# Designing a minibinder against a glutathione transferase

The target is a glutathione transferase from Rotaria magnacalcarata, or possibly one domain of it.

Target sequence: MLLGQVPILELEDGTQLPQSFAIARYVAHESGLAGKNNLESAKIDAAVDTQFDMNEMFLNRVIFEKNGEKKVQELEKFLANDLFIHVEKLMKLKKVYSTNANYFVGDHLSWADLFVYQSMDRVIREAPQVKNKLNEYFKEMFDTIHENPDIKRYLNERPDTPF

Starting binder: SERLTFRFDVPDPDDDDEIVTERATVEIPDPKEVIFDALEAYYVAQVIRNYLGDPSASAADKAKARKVVEAFVAWLERN

Backbone model:
């Protein structure tokens, strides 16, 4: 059964583009959010892939755990043992890839910034107690995103999709 | 001008053997919004797979998952 296997983006010419990250990458390239050259695009992809590893762990171990007691235990383990090891890994990548503290790669906004931000926001929605610490780790980057009026409007208006 | 259509194939709540296609068309919006929408769509697809596509999921969890999908599809049509 092929249920909800991926979202599909249909372009006006009928082209079907599956896979959320293919869609995000396509739009990022079309709009100047995918780096200014091939090397920057590769650095952006590395940041995205690193963040994706955490997201998969978080979703599968915590969010989609159907036993409530086990879900609480897995969340506690994730926060204690996994989240900040991952955050330190991201900060090491950012130290090497960034030339402006506001951005993960280079000196301008990319979809790596957006993906890391949205991924951490999902963690914060499940565990509000880590909000301040995560915001301190990513202070310049998250402040830059929060101060963007178009992004601020989007995030304030988008419905909560809790599970 | 381009239009972007998101599509989700979702099981019919009244018939597990039937598929209903949810569609939302977005006029060319701010690229940052489209990127956020695509990234959120990954999460929504996982909700569909883990709950609506799982026969062992409770009716309450399936109803909650369906509301998540409906809210997101409605959001995609905000323009």

Every structure and every effect described here is a computed prediction, not a measurement.

## Helix 1 and strand 1

The first variant carries the binder mutation Y42R. In helix 1, Y42 rests against target S20 and F52 and hydrogen-bonds to S20 and E56. When Y42R is introduced into the reference (the best design so far, here the starting binder), predicted binding holds steady. Arginine keeps the packing and forms a salt bridge with target E56, which may compensate for the missing ring. Only improvements are carried forward, so Y42 stays.

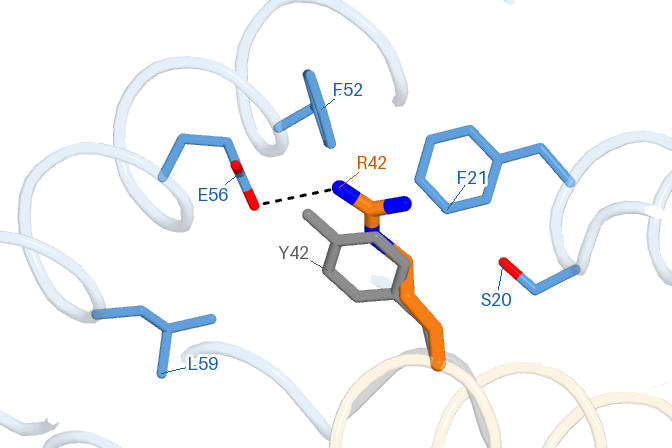
Y42R near target S20, F52 and E56, with the old side chain gray, the new one orange and target residues blue. Dashes in these pictures mark polar contacts in a single prediction; the description keeps to bonds found in a majority of the models.

Next come F8V, F36D and Q46E. Binder F8, in strand 1, touches target P7. In helix 1, F36 sits among target L114, Y117, Q118, I151 and Y154, while Q46 meets target F64. Swap in these three and the binder is predicted to end up far weaker. It cannot be placed reliably on the target. Burying a carboxylate in the largely nonpolar pocket around F36 is a likely cause, though the other mutations may contribute.

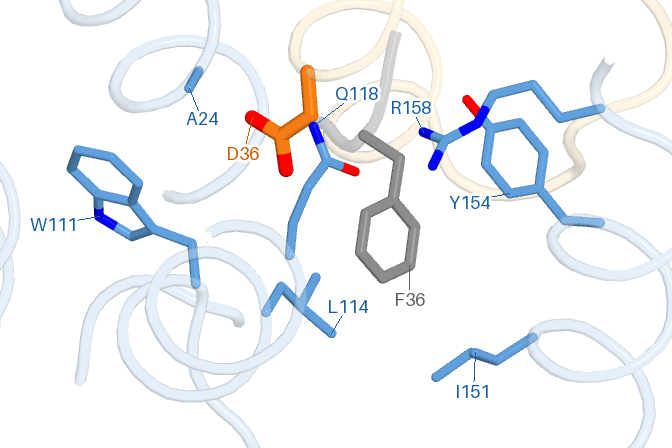
F36D, laid onto the reference pose, among target L114, Q118, I151 and Y154.

The next variant pairs R3W with R78N. Binder R3, in strand 1, only grazes target E10 to E12, and R78, in helix 2, leans on target Y154. Introduced into the reference, the pair produces a loss in predicted binding. W3 reaches target E12, but N78 has no lasting partner, so the new contact may not repay the lost one.

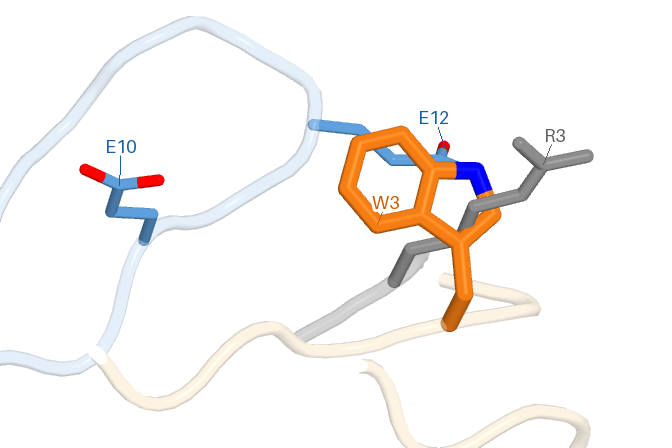
R3W beside target E10 and E12.

Now consider T5V, D37N and Y51F. The strand backbone at T5 pairs with target E10. In helix 1, D37 hydrogen-bonds to target Y154, and Y51 lies against target F64, K66 and F163. Predicted affinity goes up, and this variant becomes the reference.

The V5 backbone pairs with target I8, N37 still hydrogen-bonds to target Y154, and F51 keeps the same neighbours. Valine favors strands, and phenylalanine has no hydroxyl to strip of water, but no single mutation can be credited.

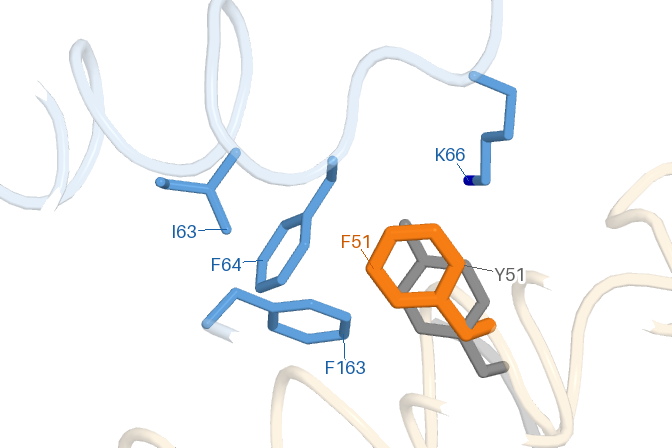
Y51F among target I63, F64, K66 and F163.

The following mutations are R3V, D30K and I48L. Binder R3 now makes both a backbone hydrogen bond and a salt bridge with target E10. Loop residue D30 lies against the like-charged target D150, and I48, in helix 1, touches target L3 and G4. When these enter the reference, modelled binding declines sharply. V3 keeps only the backbone bond, while K30 and L48 make no stable contact. Losses at these separate sites probably outweigh any relief of charge repulsion.

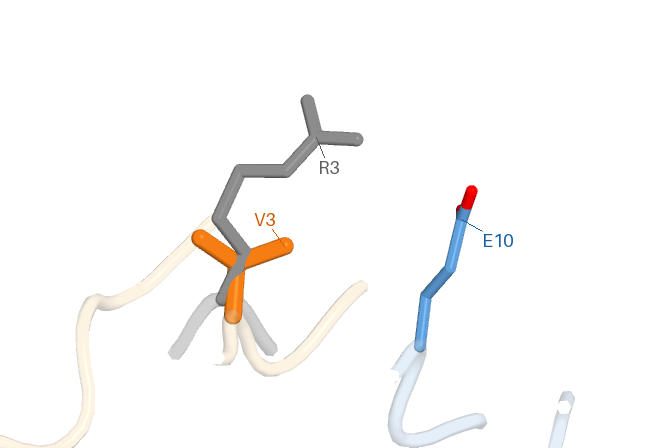
R3V beside target E10.

## The binding faces of the two helices

A38V and L39I alter neighbours in helix 1. A38 contacts target S20 and I23, and L39 contacts target F21, A24 and F115. Swap in both and the design is expected to bind much like the reference, so neither is kept. V38 adds packing against target P7, S20 and A24, while I39 trades target A24 for Q118. Binder Y42 and Y43 each lose a hydrogen bond, so gains and losses may cancel.

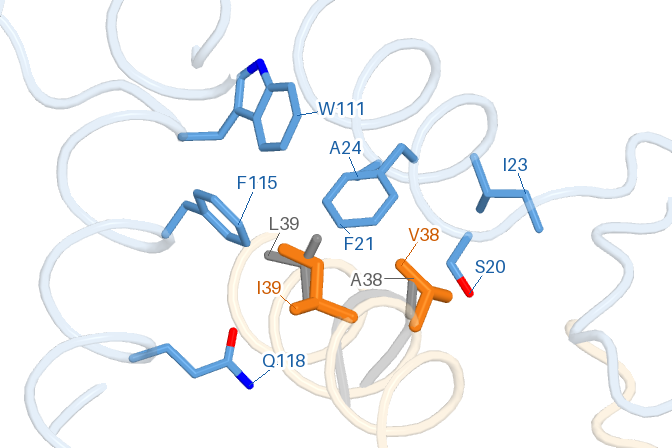
L39I and A38V among target S20, F21, I23, A24, F115 and Q118.

Next are Y43M and D54Q. In helix 1, Y43 nestles against target L59, R122 and F163 and hydrogen-bonds to the F163 backbone. Loop residue D54 forms a salt bridge with target K66. Introduced together, the mutations lower predicted binding. Methionine preserves the packing but not the hydrogen bond, and Q54 loses hold of target K66. Either missing polar link could account for the decline.

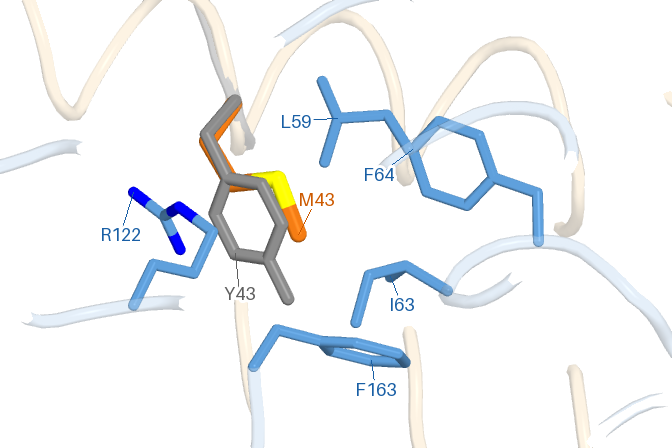
Y43M among target L59, F64, R122 and F163.

A38V returns, now with W75Y. A38 sits by target S20 and I23, and W75, in helix 2, covers target Y154, E157, R158 and P159. Computed affinity rises, and both mutations join the reference. V38 adds packing against target S20, and the smaller Y75 retains all of tryptophan's partners. A closer fit is plausible, but neither mutation is tested alone.

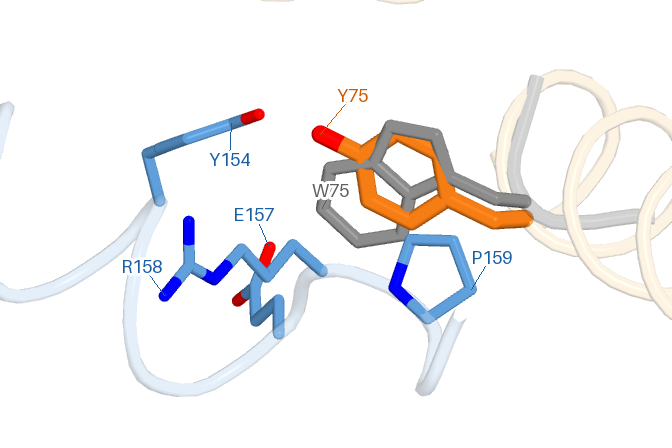
W75Y against target Y154, E157, R158 and P159.

Another variant combines S1G, L39F and Y42H. The N-terminal S1 makes a backbone hydrogen bond to target E12, and L39 touches target F21 and F115. Y42 lies against target F21 and F52 and bonds to E56. With these mutations in the reference, predicted binding declines. G1 keeps its bond and F39 gains neighbours, including target W111, but H42 touches only target S20. The extra packing may fail to replace tyrosine's contacts, or the larger F39 may crowd its site.

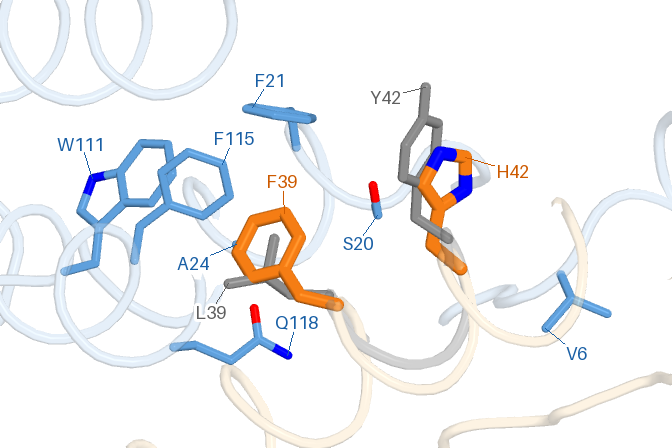
L39F and Y42H near target S20, F21, A24, W111 and F115.

## The chain ends and polar contacts

E2M, P11K and R78S come next. Near the N-terminus, E2 touches target L11 and hydrogen-bonds to target Y26. P11, in strand 1, has no regular partner, and R78 now forms a salt bridge with target E157. Swap in all three and modelled binding stays about level, leaving the reference unchanged. M2 settles on target L9 and V27, while K11 and S78 make no lasting contact. New nonpolar packing may offset the lost polar bonds.

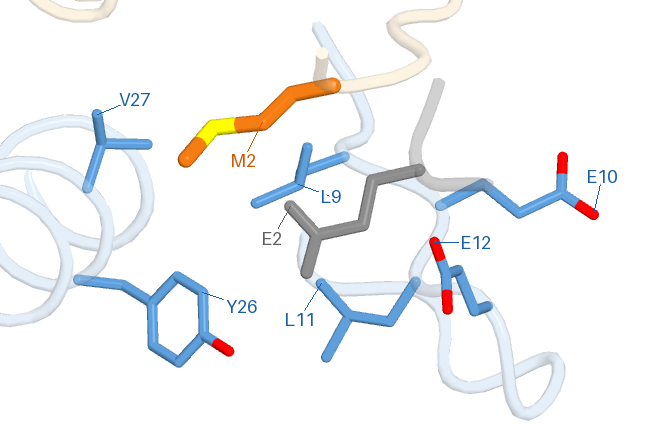
E2M near target L9, L11, Y26 and V27.

E40Q is a single mutation in helix 1, where E40 forms a salt bridge with target R122 and a hydrogen bond with target T161. Introduced into the reference, it produces a gain in predicted binding and is carried forward.

Q40 hydrogen-bonds to target R122, and farther away the backbone of binder D9 pairs with target G4. Here the gain belongs to one mutation. A neutral amide probably costs less to remove from water than a carboxylate, while still giving the arginine a partner.

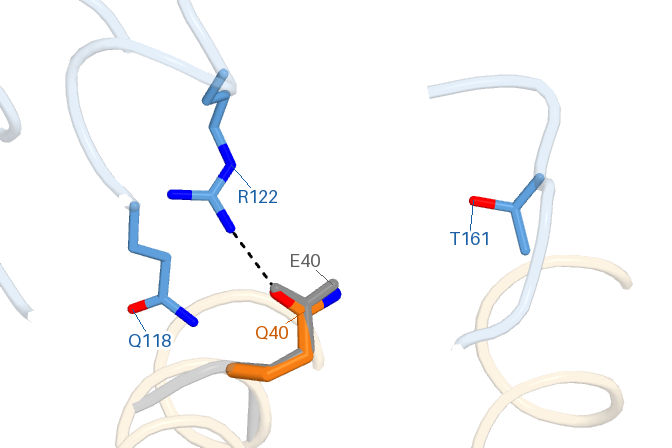
E40Q beside target Q118, R122 and T161.

Now take S1G, F6Y and N79Q. S1 bonds to target E12, F6 in strand 1 rests on target P7, and the C-terminal N79 has no stable contact. Predicted affinity goes down. G1 and Y6 preserve the old contacts, and Q79 merely brushes target E157, so the mutated sites offer little explanation. Binder D9 does lose contacts with target L3, G4 and Q5, which suggests a disturbed strand.

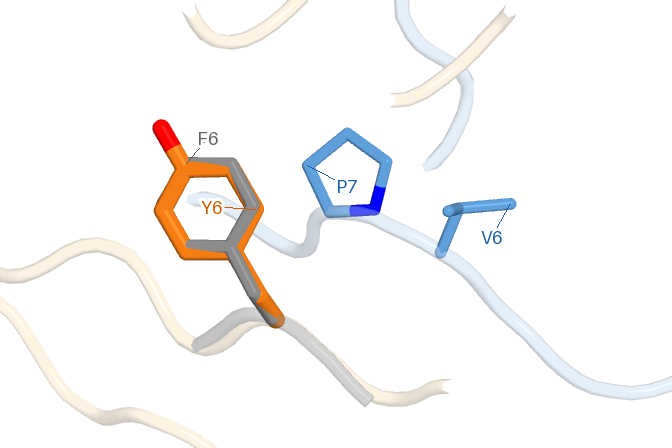
F6Y beside target V6 and P7.

The next pair is E2D and A71K. E2 touches target L11, while A71, in helix 2, hardly reaches target P159 and T161. When both are introduced, computed binding declines. K71 gains a hydrogen bond to the backbone of target D160. D2 bonds to the backbone of target E12 but also sits near its negative charge, and that repulsion may outweigh the new bonds.

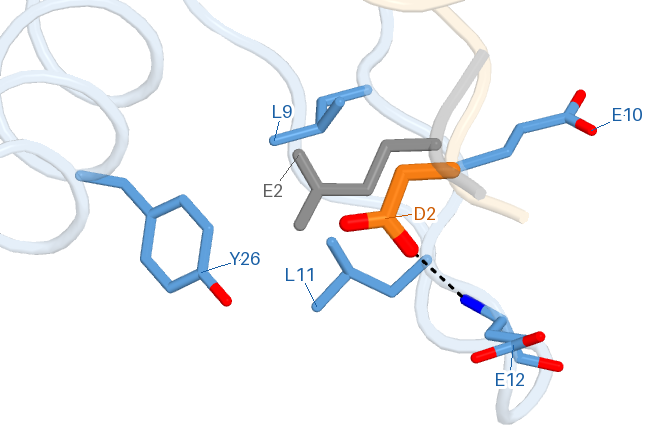
E2D near target E10, L11, E12 and Y26.

## The middle of helix 1

S1G, Y43L and A57S form the next variant. S1 bonds to target E12, Y43 contacts target L59, R122 and F163, and loop residue A57 skims target K66. Swap these in and the binder is predicted to be weaker. G1 loses its hydrogen bond, and S57 remains peripheral. Like methionine earlier, L43 keeps the packing but cannot reproduce the bond to the target F163 backbone. Both results point to the tyrosine hydroxyl, though neither isolates it.

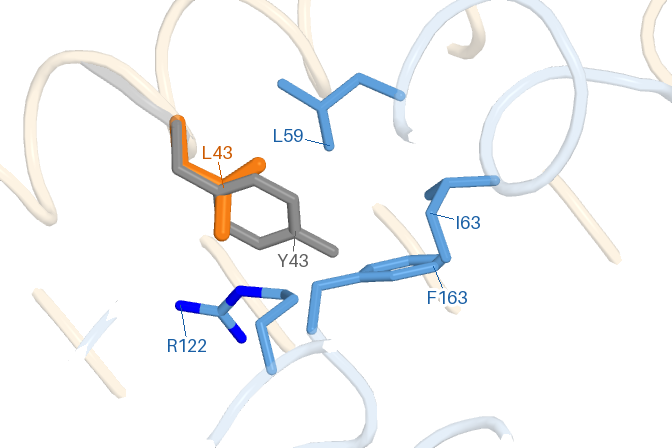
Y43L among target L59, I63, R122 and F163.

F6Y is then paired with Q46L. F6 lies on target P7, and Q46 on target F64. Introduced into the reference, the pair produces a loss in modelled binding. Both new side chains keep those partners, leaving the cause unclear. As in the other F6Y variant, binder D9 loses its packing on target L3 and G4, so the strand may again be involved.

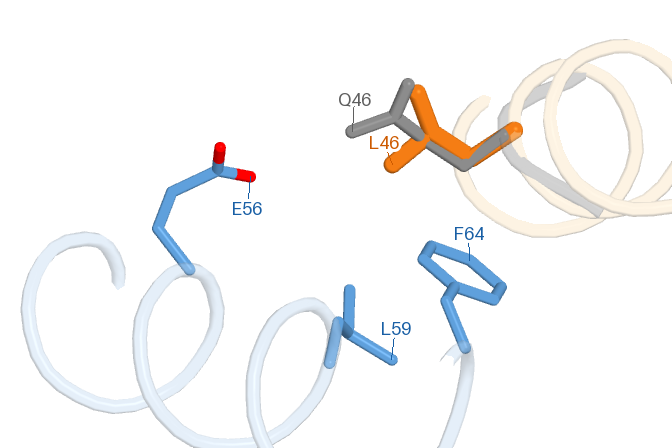
Q46L near target E56, L59 and F64.

Next are L4V, Y42R and A57S. L4, in strand 1, touches target L9, Y42 engages target F21, F52 and E56, and A57 lies just within reach of target K66. Expected affinity falls. R42 keeps the packing and forms a salt bridge with target E56, and S57 bonds to target K66, but the shorter V4 scarcely reaches target L9. Looser strand packing or the missing ring could be responsible.

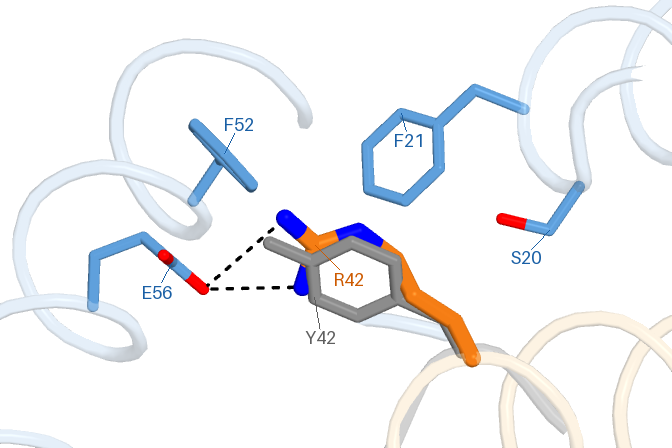
Y42R among target S20, F21, F52 and E56.

Y42R is also tried alone, replacing the same contacts with target F21, F52 and E56. When it enters this reference, predicted binding declines. R42 touches only target F21, and binder D9 loses its backbone pairing with target G4. The same mutation is neutral in the starting binder, so arginine's ability to stand in for tyrosine appears to depend on the surrounding sequence.

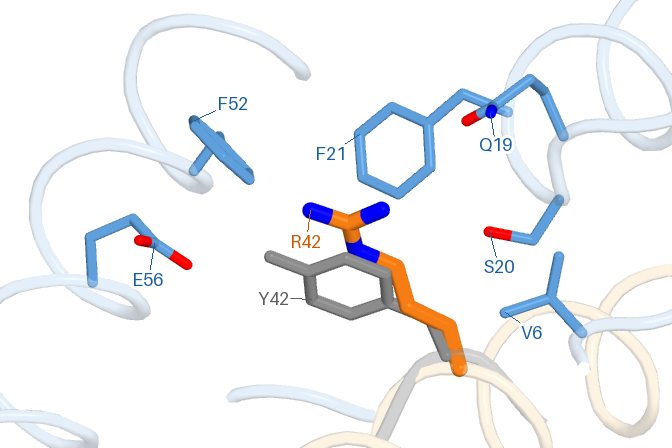
Y42R near target Q19, S20, F21, F52 and E56.

## The whole interface

The best design is the reference established by E40Q. It carries T5V, D37N, A38V, E40Q, Y51F and W75Y, and is predicted to bind far better than the starting binder, with a confidently modelled interface.

Final binder: SERLVFRFDVPDPDDDDEIVTERATVEIPDPKEVIFNVLQAYYVAQVIRNFLGDPSASAADKAKARKVVEAFVAYLERN

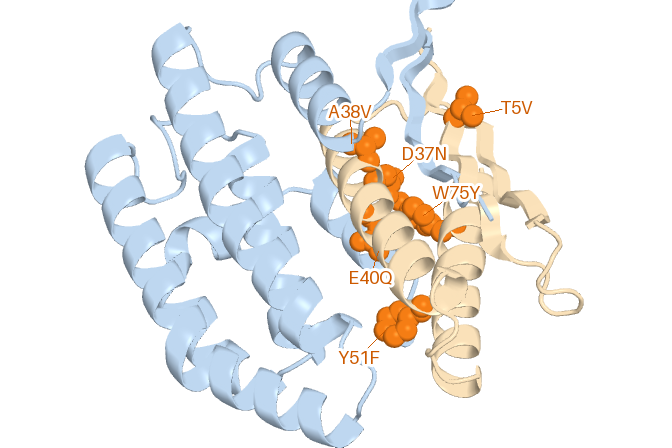
The final complex, with the target pale blue, the binder pale orange and side chains that differ from the start as orange spheres.

The predictions favor a nonpolar face on helix 1. Binder I35, V38 and L39 cover the target surface around F21, A24, W111 and F115, and aromatic F36 fills the site by target Y117 and Y154. Farther along, binder V47 and F51, joined by V68 from helix 2, gather around target F163. An aromatic residue at binder position 75 covers target Y154 and P159.

Along the edge, the models favor a strand whose backbone pairs with target G4, V6, I8 and E10, supported by nonpolar L4 and F6 and positively charged R3 on the binder. Within helix 1, they prefer neutral glutamine at position 40, facing target R122, and tyrosines at 42 and 43, which supply both packing and hydrogen bonds.

The predictions argue against replacing those tyrosines. More tentatively, since these mutations come only in combinations, they disfavor a charge at binder position 36, aspartate at 2, tyrosine at 6, glycine at 1, shortening L4, and giving up the contacts of R3, D30, I48 or D54.